User: The target is the DUF91 domain-containing protein from Cylindrospermopsis: MLFDYLLLSGCLLPNRYSYSENGVKIELQRQSGELILLFHIDDQSNRDCKFRRVLELDNQGMKMCDLIVFYAKDSTRNICFIELKGRDIETAIQQINNTYKYFHAKLNQSNACNLVPEVNTKACIVSRACVPIKPLDSYTSYKELKYNFGKENISISKSSSLDRFLRGLNYEPKGKKNRK

The starting antibody Fv is: VH: DVQLQESGPSLVKPSQTLSLTCSVTGDPITNDFWSWIRKFPGNRLEYMGYVFSAGGAVYNPSLKSRISITRDTSKNQYYLDLNSVTTEDTATYYCANYSGDYWGQGTLVTVSA VL: DIVLTQSPATLSVTPGNSVSLSCRASQSVRLGVHWYQQKSHESPRLLIKYADFLHSGIPSRFSGSGSGTDFTLSINSVETEDFGMYFCQQIDRTPRTFGGGTKLEIK

Advisor: All structures and binding outcomes here are computed predictions, not measurements.

User: Numbering each chain sequentially, with H: for heavy, L: for light and no prefix for the target, how would H:F52S/L:L31Q fare?

Advisor: Likely far better than the start, and it becomes the reference. In CDR-H2, H:Ser52 trades the ring's packing against Ala105, Lys106 and Gln109 for a hydrogen bond to Glu56. In CDR-L1, L:Leu31 lies against Tyr147, whereas L:Gln31 hydrogen-bonds to Lys143. The pose shifts too, bringing L:Arg30 onto Tyr147. This design alone cannot apportion the credit.

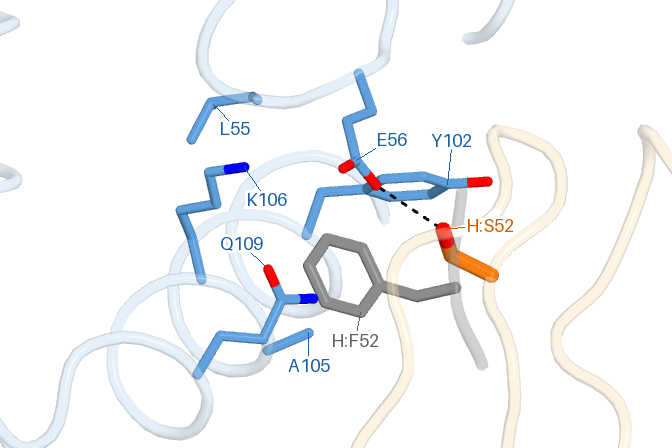
H:F52S, with the old side chain gray, the new one orange, and target residues including Glu56 and Lys106 blue. Dashes in these pictures mark polar contacts in a single prediction; the description keeps to bonds found in a majority of the models.

User: Would you keep or drop H:F33V?

Advisor: Drop it; predicted binding suffers greatly. H:Phe33 in CDR-H1 spans Lys101, Tyr102 and Ala105 on a target helix, while valine reaches only Lys101. A new backbone hydrogen bond from H:Asp32 to Tyr102 apparently cannot replace the ring's coverage.

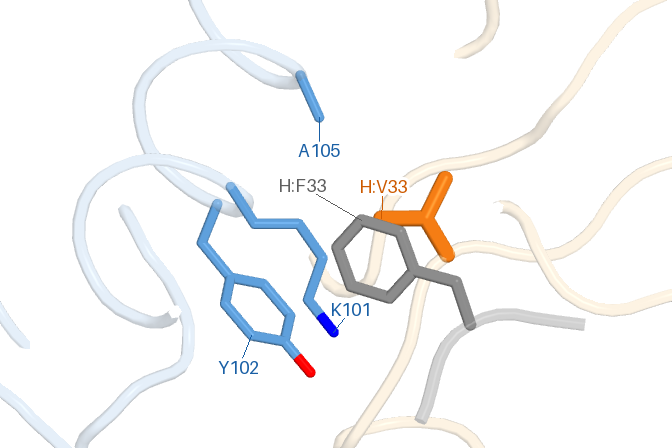
H:F33V beside Lys101, Tyr102 and Ala105.

User: What is the expected outcome of L:D52G/L:I91K?

Advisor: Probably much diminished binding. In the reference, L:Asp52 in CDR-L2 forms a salt bridge with Lys143, and L:Ile91 in CDR-L3 rests against Tyr147. The variant has no reliable pose, but removing an acid and adding a base near a target lysine plausibly hurts.

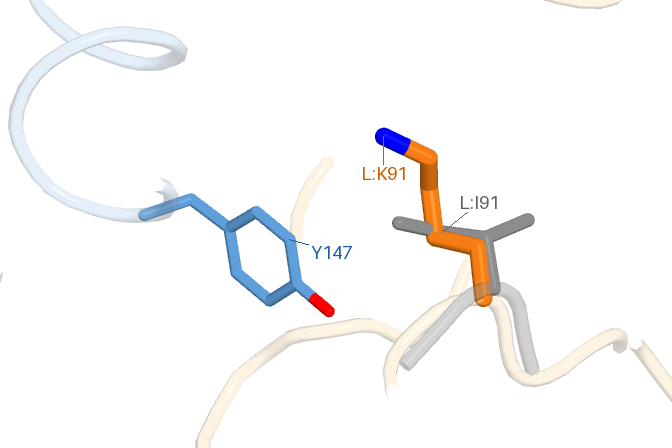
L:I91K beside Tyr147.

User: Would L:Y50W lose grip on the target?

Advisor: No, its predicted grip stays about the same, so the reference stands. L:Tyr50 in CDR-L2 contacts Lys143, Glu144 and Tyr147. Tryptophan preserves these and adds Thr140, suggesting that either aromatic ring covers the patch adequately.

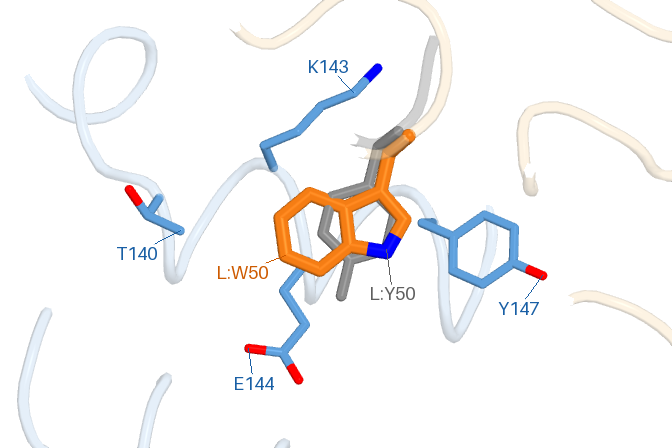
L:Y50W with Thr140, Lys143, Glu144 and Tyr147.

User: How would a binder carrying H:S53P/L:Y50Q fare?

Advisor: Likely far worse than the reference, with no dependable placement. H:Ser53 only grazes Met62 and Tyr102, but proline could constrain CDR-H2. Glutamine removes the ring of L:Tyr50 from the helix bearing Tyr147. Either substitution could be responsible.

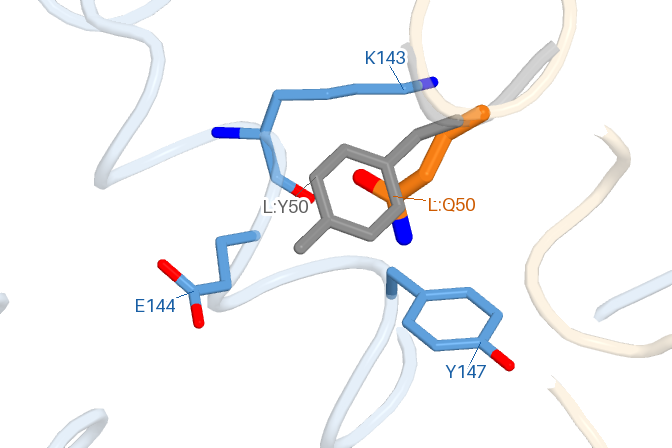
L:Y50Q laid onto the reference pose, with Lys143, Glu144 and Tyr147.

User: Is H:Y50F/H:G56D one to keep or drop?

Advisor: Drop it; modelled binding suffers. H:Tyr50 brushes Ala105 and Asn108, whereas phenylalanine makes no lasting contact. Replacing the marginally engaged H:Gly56 with aspartate adds a salt bridge to Lys106 and contact with Gln109, but puts negative charge near Glu56. That repulsion or the missing hydroxyl may outweigh the gains.

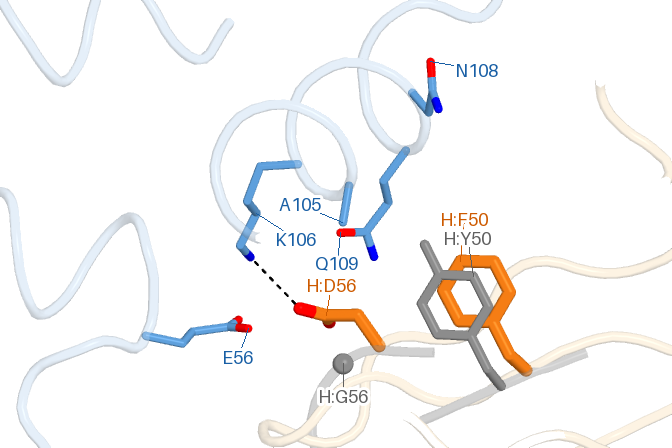
H:Y50F/H:G56D with Glu56, Ala105, Lys106, Asn108 and Gln109.

User: What should I expect from H:F33Y?

Advisor: Probably much weaker binding. Tyrosine retains phenylalanine's contacts with Lys101 and Tyr102 but loses Ala105, and L:Phe53 separates from Ser138. Taken with valine, this suggests a close fit that suits neither a smaller side chain nor an added hydroxyl.

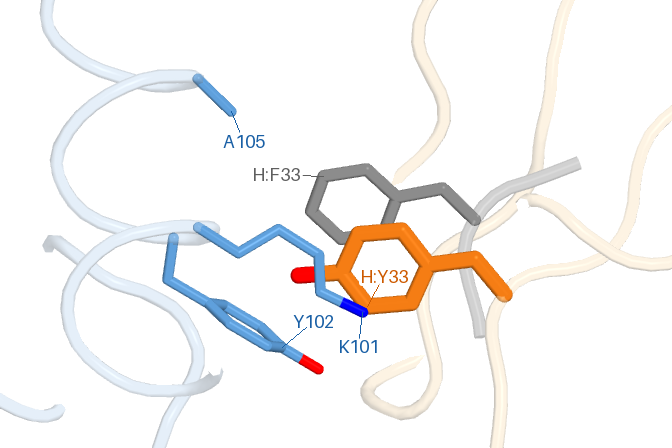
H:F33Y beside Lys101, Tyr102 and Ala105.

User: Would H:V58H/L:D92F loosen the binder's hold?

Advisor: Yes, its hold is predicted to loosen sharply. H:Val58 in CDR-H2 sits against Asn108, and L:Asp92 in CDR-L3 hydrogen-bonds to Tyr147. Histidine is bulkier than valine and phenylalanine cannot make that bond, but the new pose is too uncertain to show what matters.

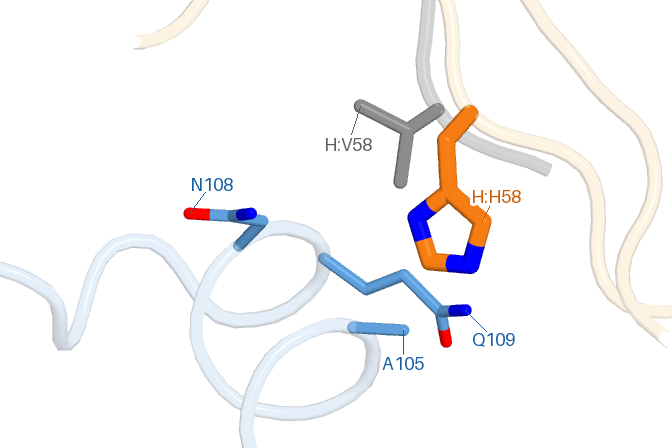
H:V58H laid onto the reference pose, with Ala105, Asn108 and Gln109.

User: How would H:A57T/L:G32S compare with the reference?

Advisor: Likely far worse, without a trustworthy pose. H:Ala57 in CDR-H2 just reaches Gln109, and L:Gly32 in CDR-L1 skims Tyr147. Such slight contacts explain little, though the loops may need a small residue at one or both positions.

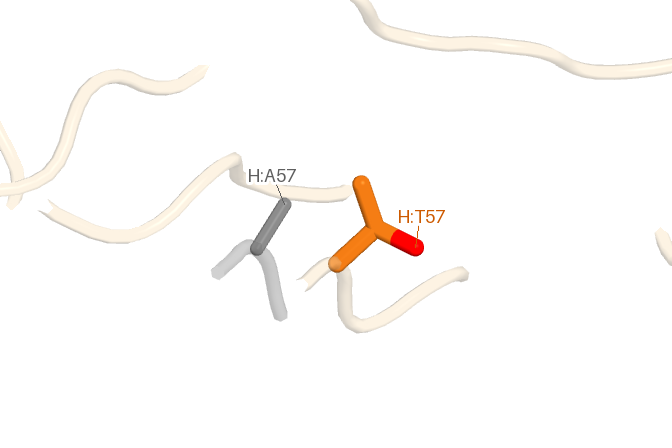
H:A57T, with no target residue near enough to draw.

User: Would you keep L:S28G?

Advisor: Drop it; computed binding falls steeply and the pose becomes uncertain. L:Ser28 has no persistent target contact, so contacts do not explain this. Glycine might make CDR-L1 too flexible.

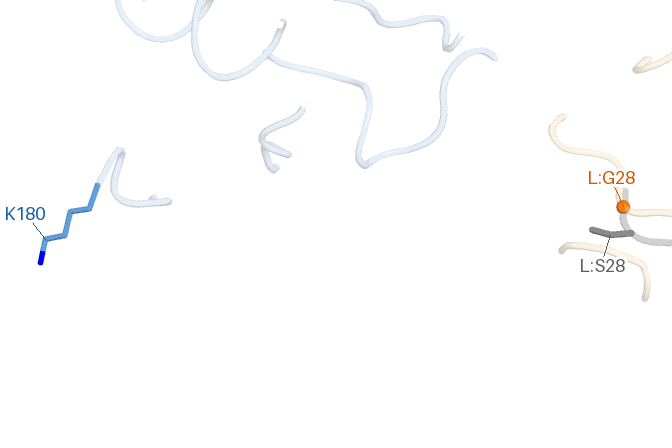
L:S28G with Lys180.

User: What outcome is expected for L:K49I/L:Y50D?

Advisor: Probably greatly diminished binding, with no clear docking position. The framework residue L:Lys49 touches Thr140, next to where L:Tyr50 covers Lys143, Glu144 and Tyr147. Aspartate removes that ring and could repel Glu144, though its effect cannot be separated from isoleucine's.

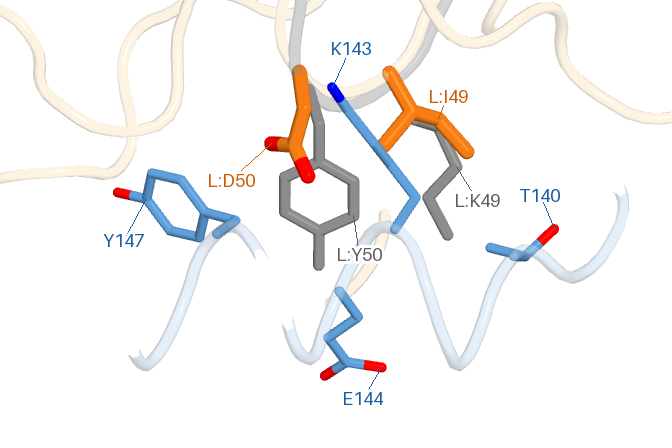
L:K49I/L:Y50D laid onto the reference pose, with Thr140, Lys143, Glu144 and Tyr147.

User: Would H:S52F lose grip?

Advisor: No, its predicted grip tightens, making it the new reference. Restoring H:Phe52 gives up serine's hydrogen bond to Glu56 but lays a ring against Tyr102, Ala105, Lys106 and Gln109. Glu56 finds other partners in H:Ser53 and the backbone of H:Gly55, so the loop seems to gain packing while still satisfying that acid. L:Gln31 carries forward.

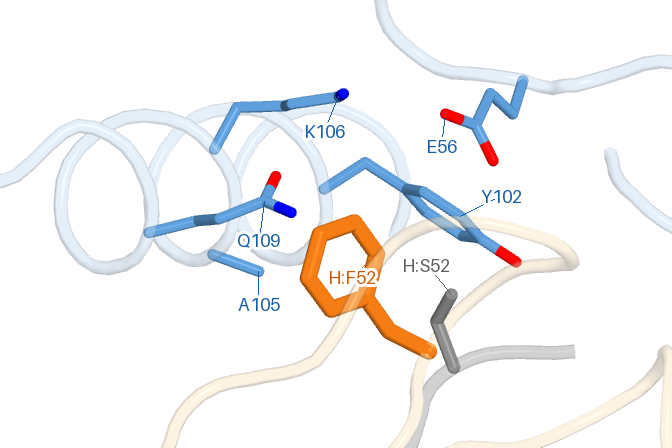
H:S52F with Glu56, Tyr102, Ala105, Lys106 and Gln109.

User: Were the binder to carry L:Q31F, how would it fare?

Advisor: Likely far worse than the reference. Phenylalanine exchanges the hydrogen bond to Lys143 for contacts with Lys146, Tyr147 and Gly150, and L:Arg30 loses its hydrogen bonds to Tyr147. Since leucine also trails glutamine, this position seems to favor a polar partner for Lys143 over hydrophobic bulk.

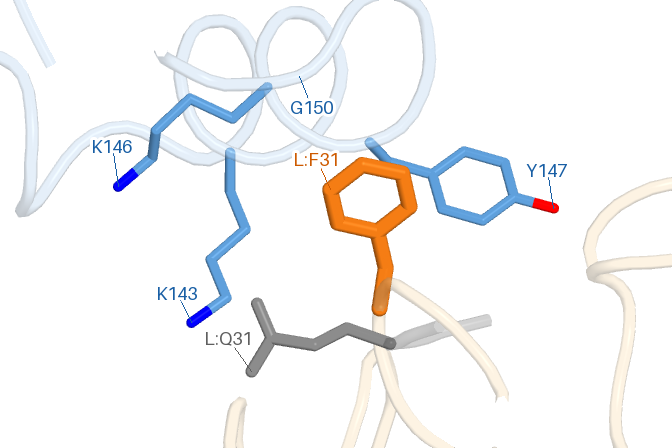
L:Q31F with Lys143, Lys146, Tyr147 and Gly150.

User: Keep or drop L:F53W?

Advisor: Either way; predicted binding hardly shifts, and the reference retains L:Phe53. Both rings in this CDR-L2 position cover Ser138, Tyr139, Thr140 and Lys143. Tryptophan adds a hydrogen bond to Thr140, and H:Arg71 gains a salt bridge with Asp58, without evident benefit.

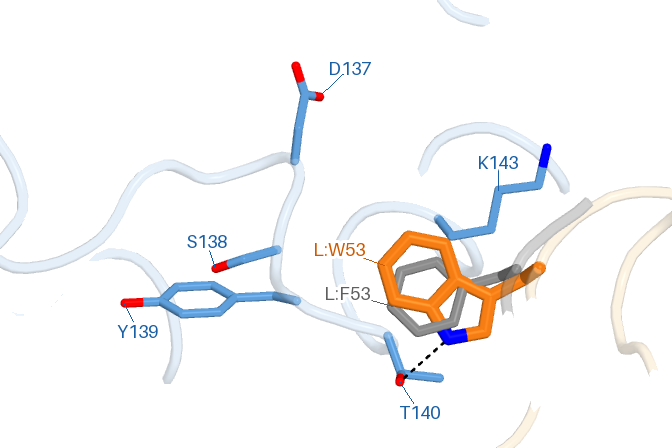
L:F53W with Ser138, Tyr139, Thr140 and Lys143.

User: What is the expected result of H:G56Q?

Advisor: Probably unchanged binding, so H:Gly56 stays. Where glycine scarcely meets the target, glutamine hydrogen-bonds to Glu56, Lys106 and Gln109, and H:Ala57 gains a backbone bond to Gln109. However, H:Gly55 loses its backbone bonds to Glu56 and Gln109, so the new bonds may merely replace old ones.

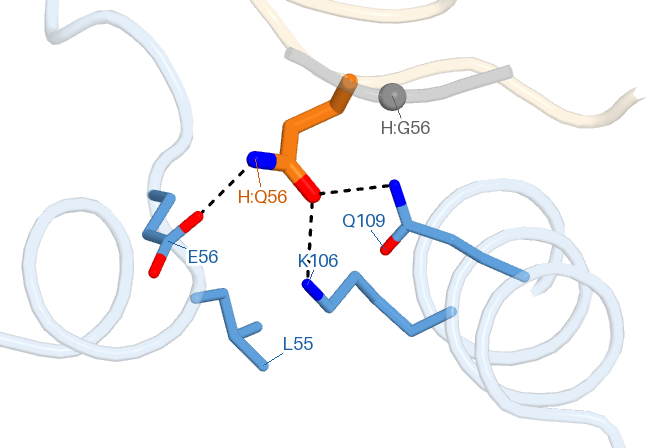
H:G56Q with Glu56, Lys106 and Gln109.

User: Would H:D32W/H:S53H weaken the grip?

Advisor: Yes, the modelled grip loosens greatly. H:Trp32 forfeits aspartate's salt bridge to Lys101 and finds no stable partner. H:His53 contacts Met62 and hydrogen-bonds to Tyr102, but serine's bond to Glu56 disappears, as do the backbone bonds of H:Gly55. Losses in either loop could account for the decline.

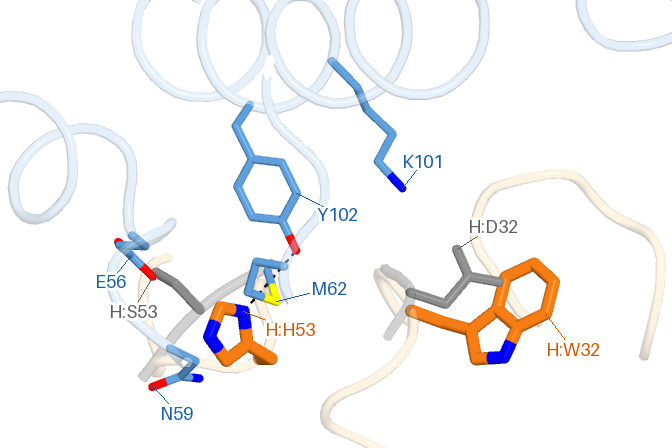
H:D32W/H:S53H with Glu56, Met62, Lys101 and Tyr102.

User: Which design is best overall?

Advisor: The one that restores H:Phe52 and retains L:Gln31: VH: DVQLQESGPSLVKPSQTLSLTCSVTGDPITNDFWSWIRKFPGNRLEYMGYVFSAGGAVYNPSLKSRISITRDTSKNQYYLDLNSVTTEDTATYYCANYSGDYWGQGTLVTVSA VL: DIVLTQSPATLSVTPGNSVSLSCRASQSVRQGVHWYQQKSHESPRLLIKYADFLHSGIPSRFSGSGSGTDFTLSINSVETEDFGMYFCQQIDRTPRTFGGGTKLEIK

Its predicted binding is far better than the start's, with a confidently modelled interface. L:L31Q is the only net substitution, so it earns the credit.

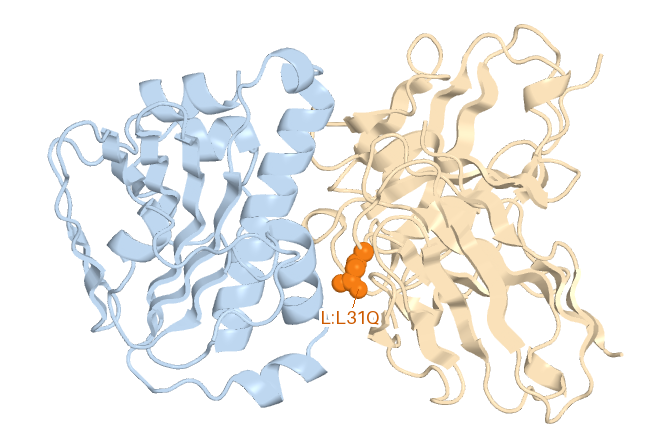
The final complex, with the target pale blue, the binder pale orange and L:L31Q as orange spheres.

User: What does this target want from a binder?

Advisor: The predictions favor aromatic packing on two helices, bordered by polar partners. On the helix running through Lys101 and Gln109, they favor phenylalanine at both H:33 and H:52. H:Asp32 pairs with Lys101, while H:Ser53 and the CDR-H2 backbone hydrogen-bond to nearby Glu56.

Around Lys143 and Tyr147, the clearest preference is glutamine at L:31. L:Asp52 supplies a complementary charge, L:Arg30, L:Ile91 and L:Asp92 engage Tyr147, and the aromatic positions L:50 and L:53 each tolerate tryptophan.

The predictions argue against valine or tyrosine at H:33, hydrophobic residues at L:31 and glycine at L:28. Paired substitutions suggest, less certainly, preserving the salt bridges and the ring at L:50, and keeping acids away from Glu56. Extra contacts alone do not ensure better predicted binding.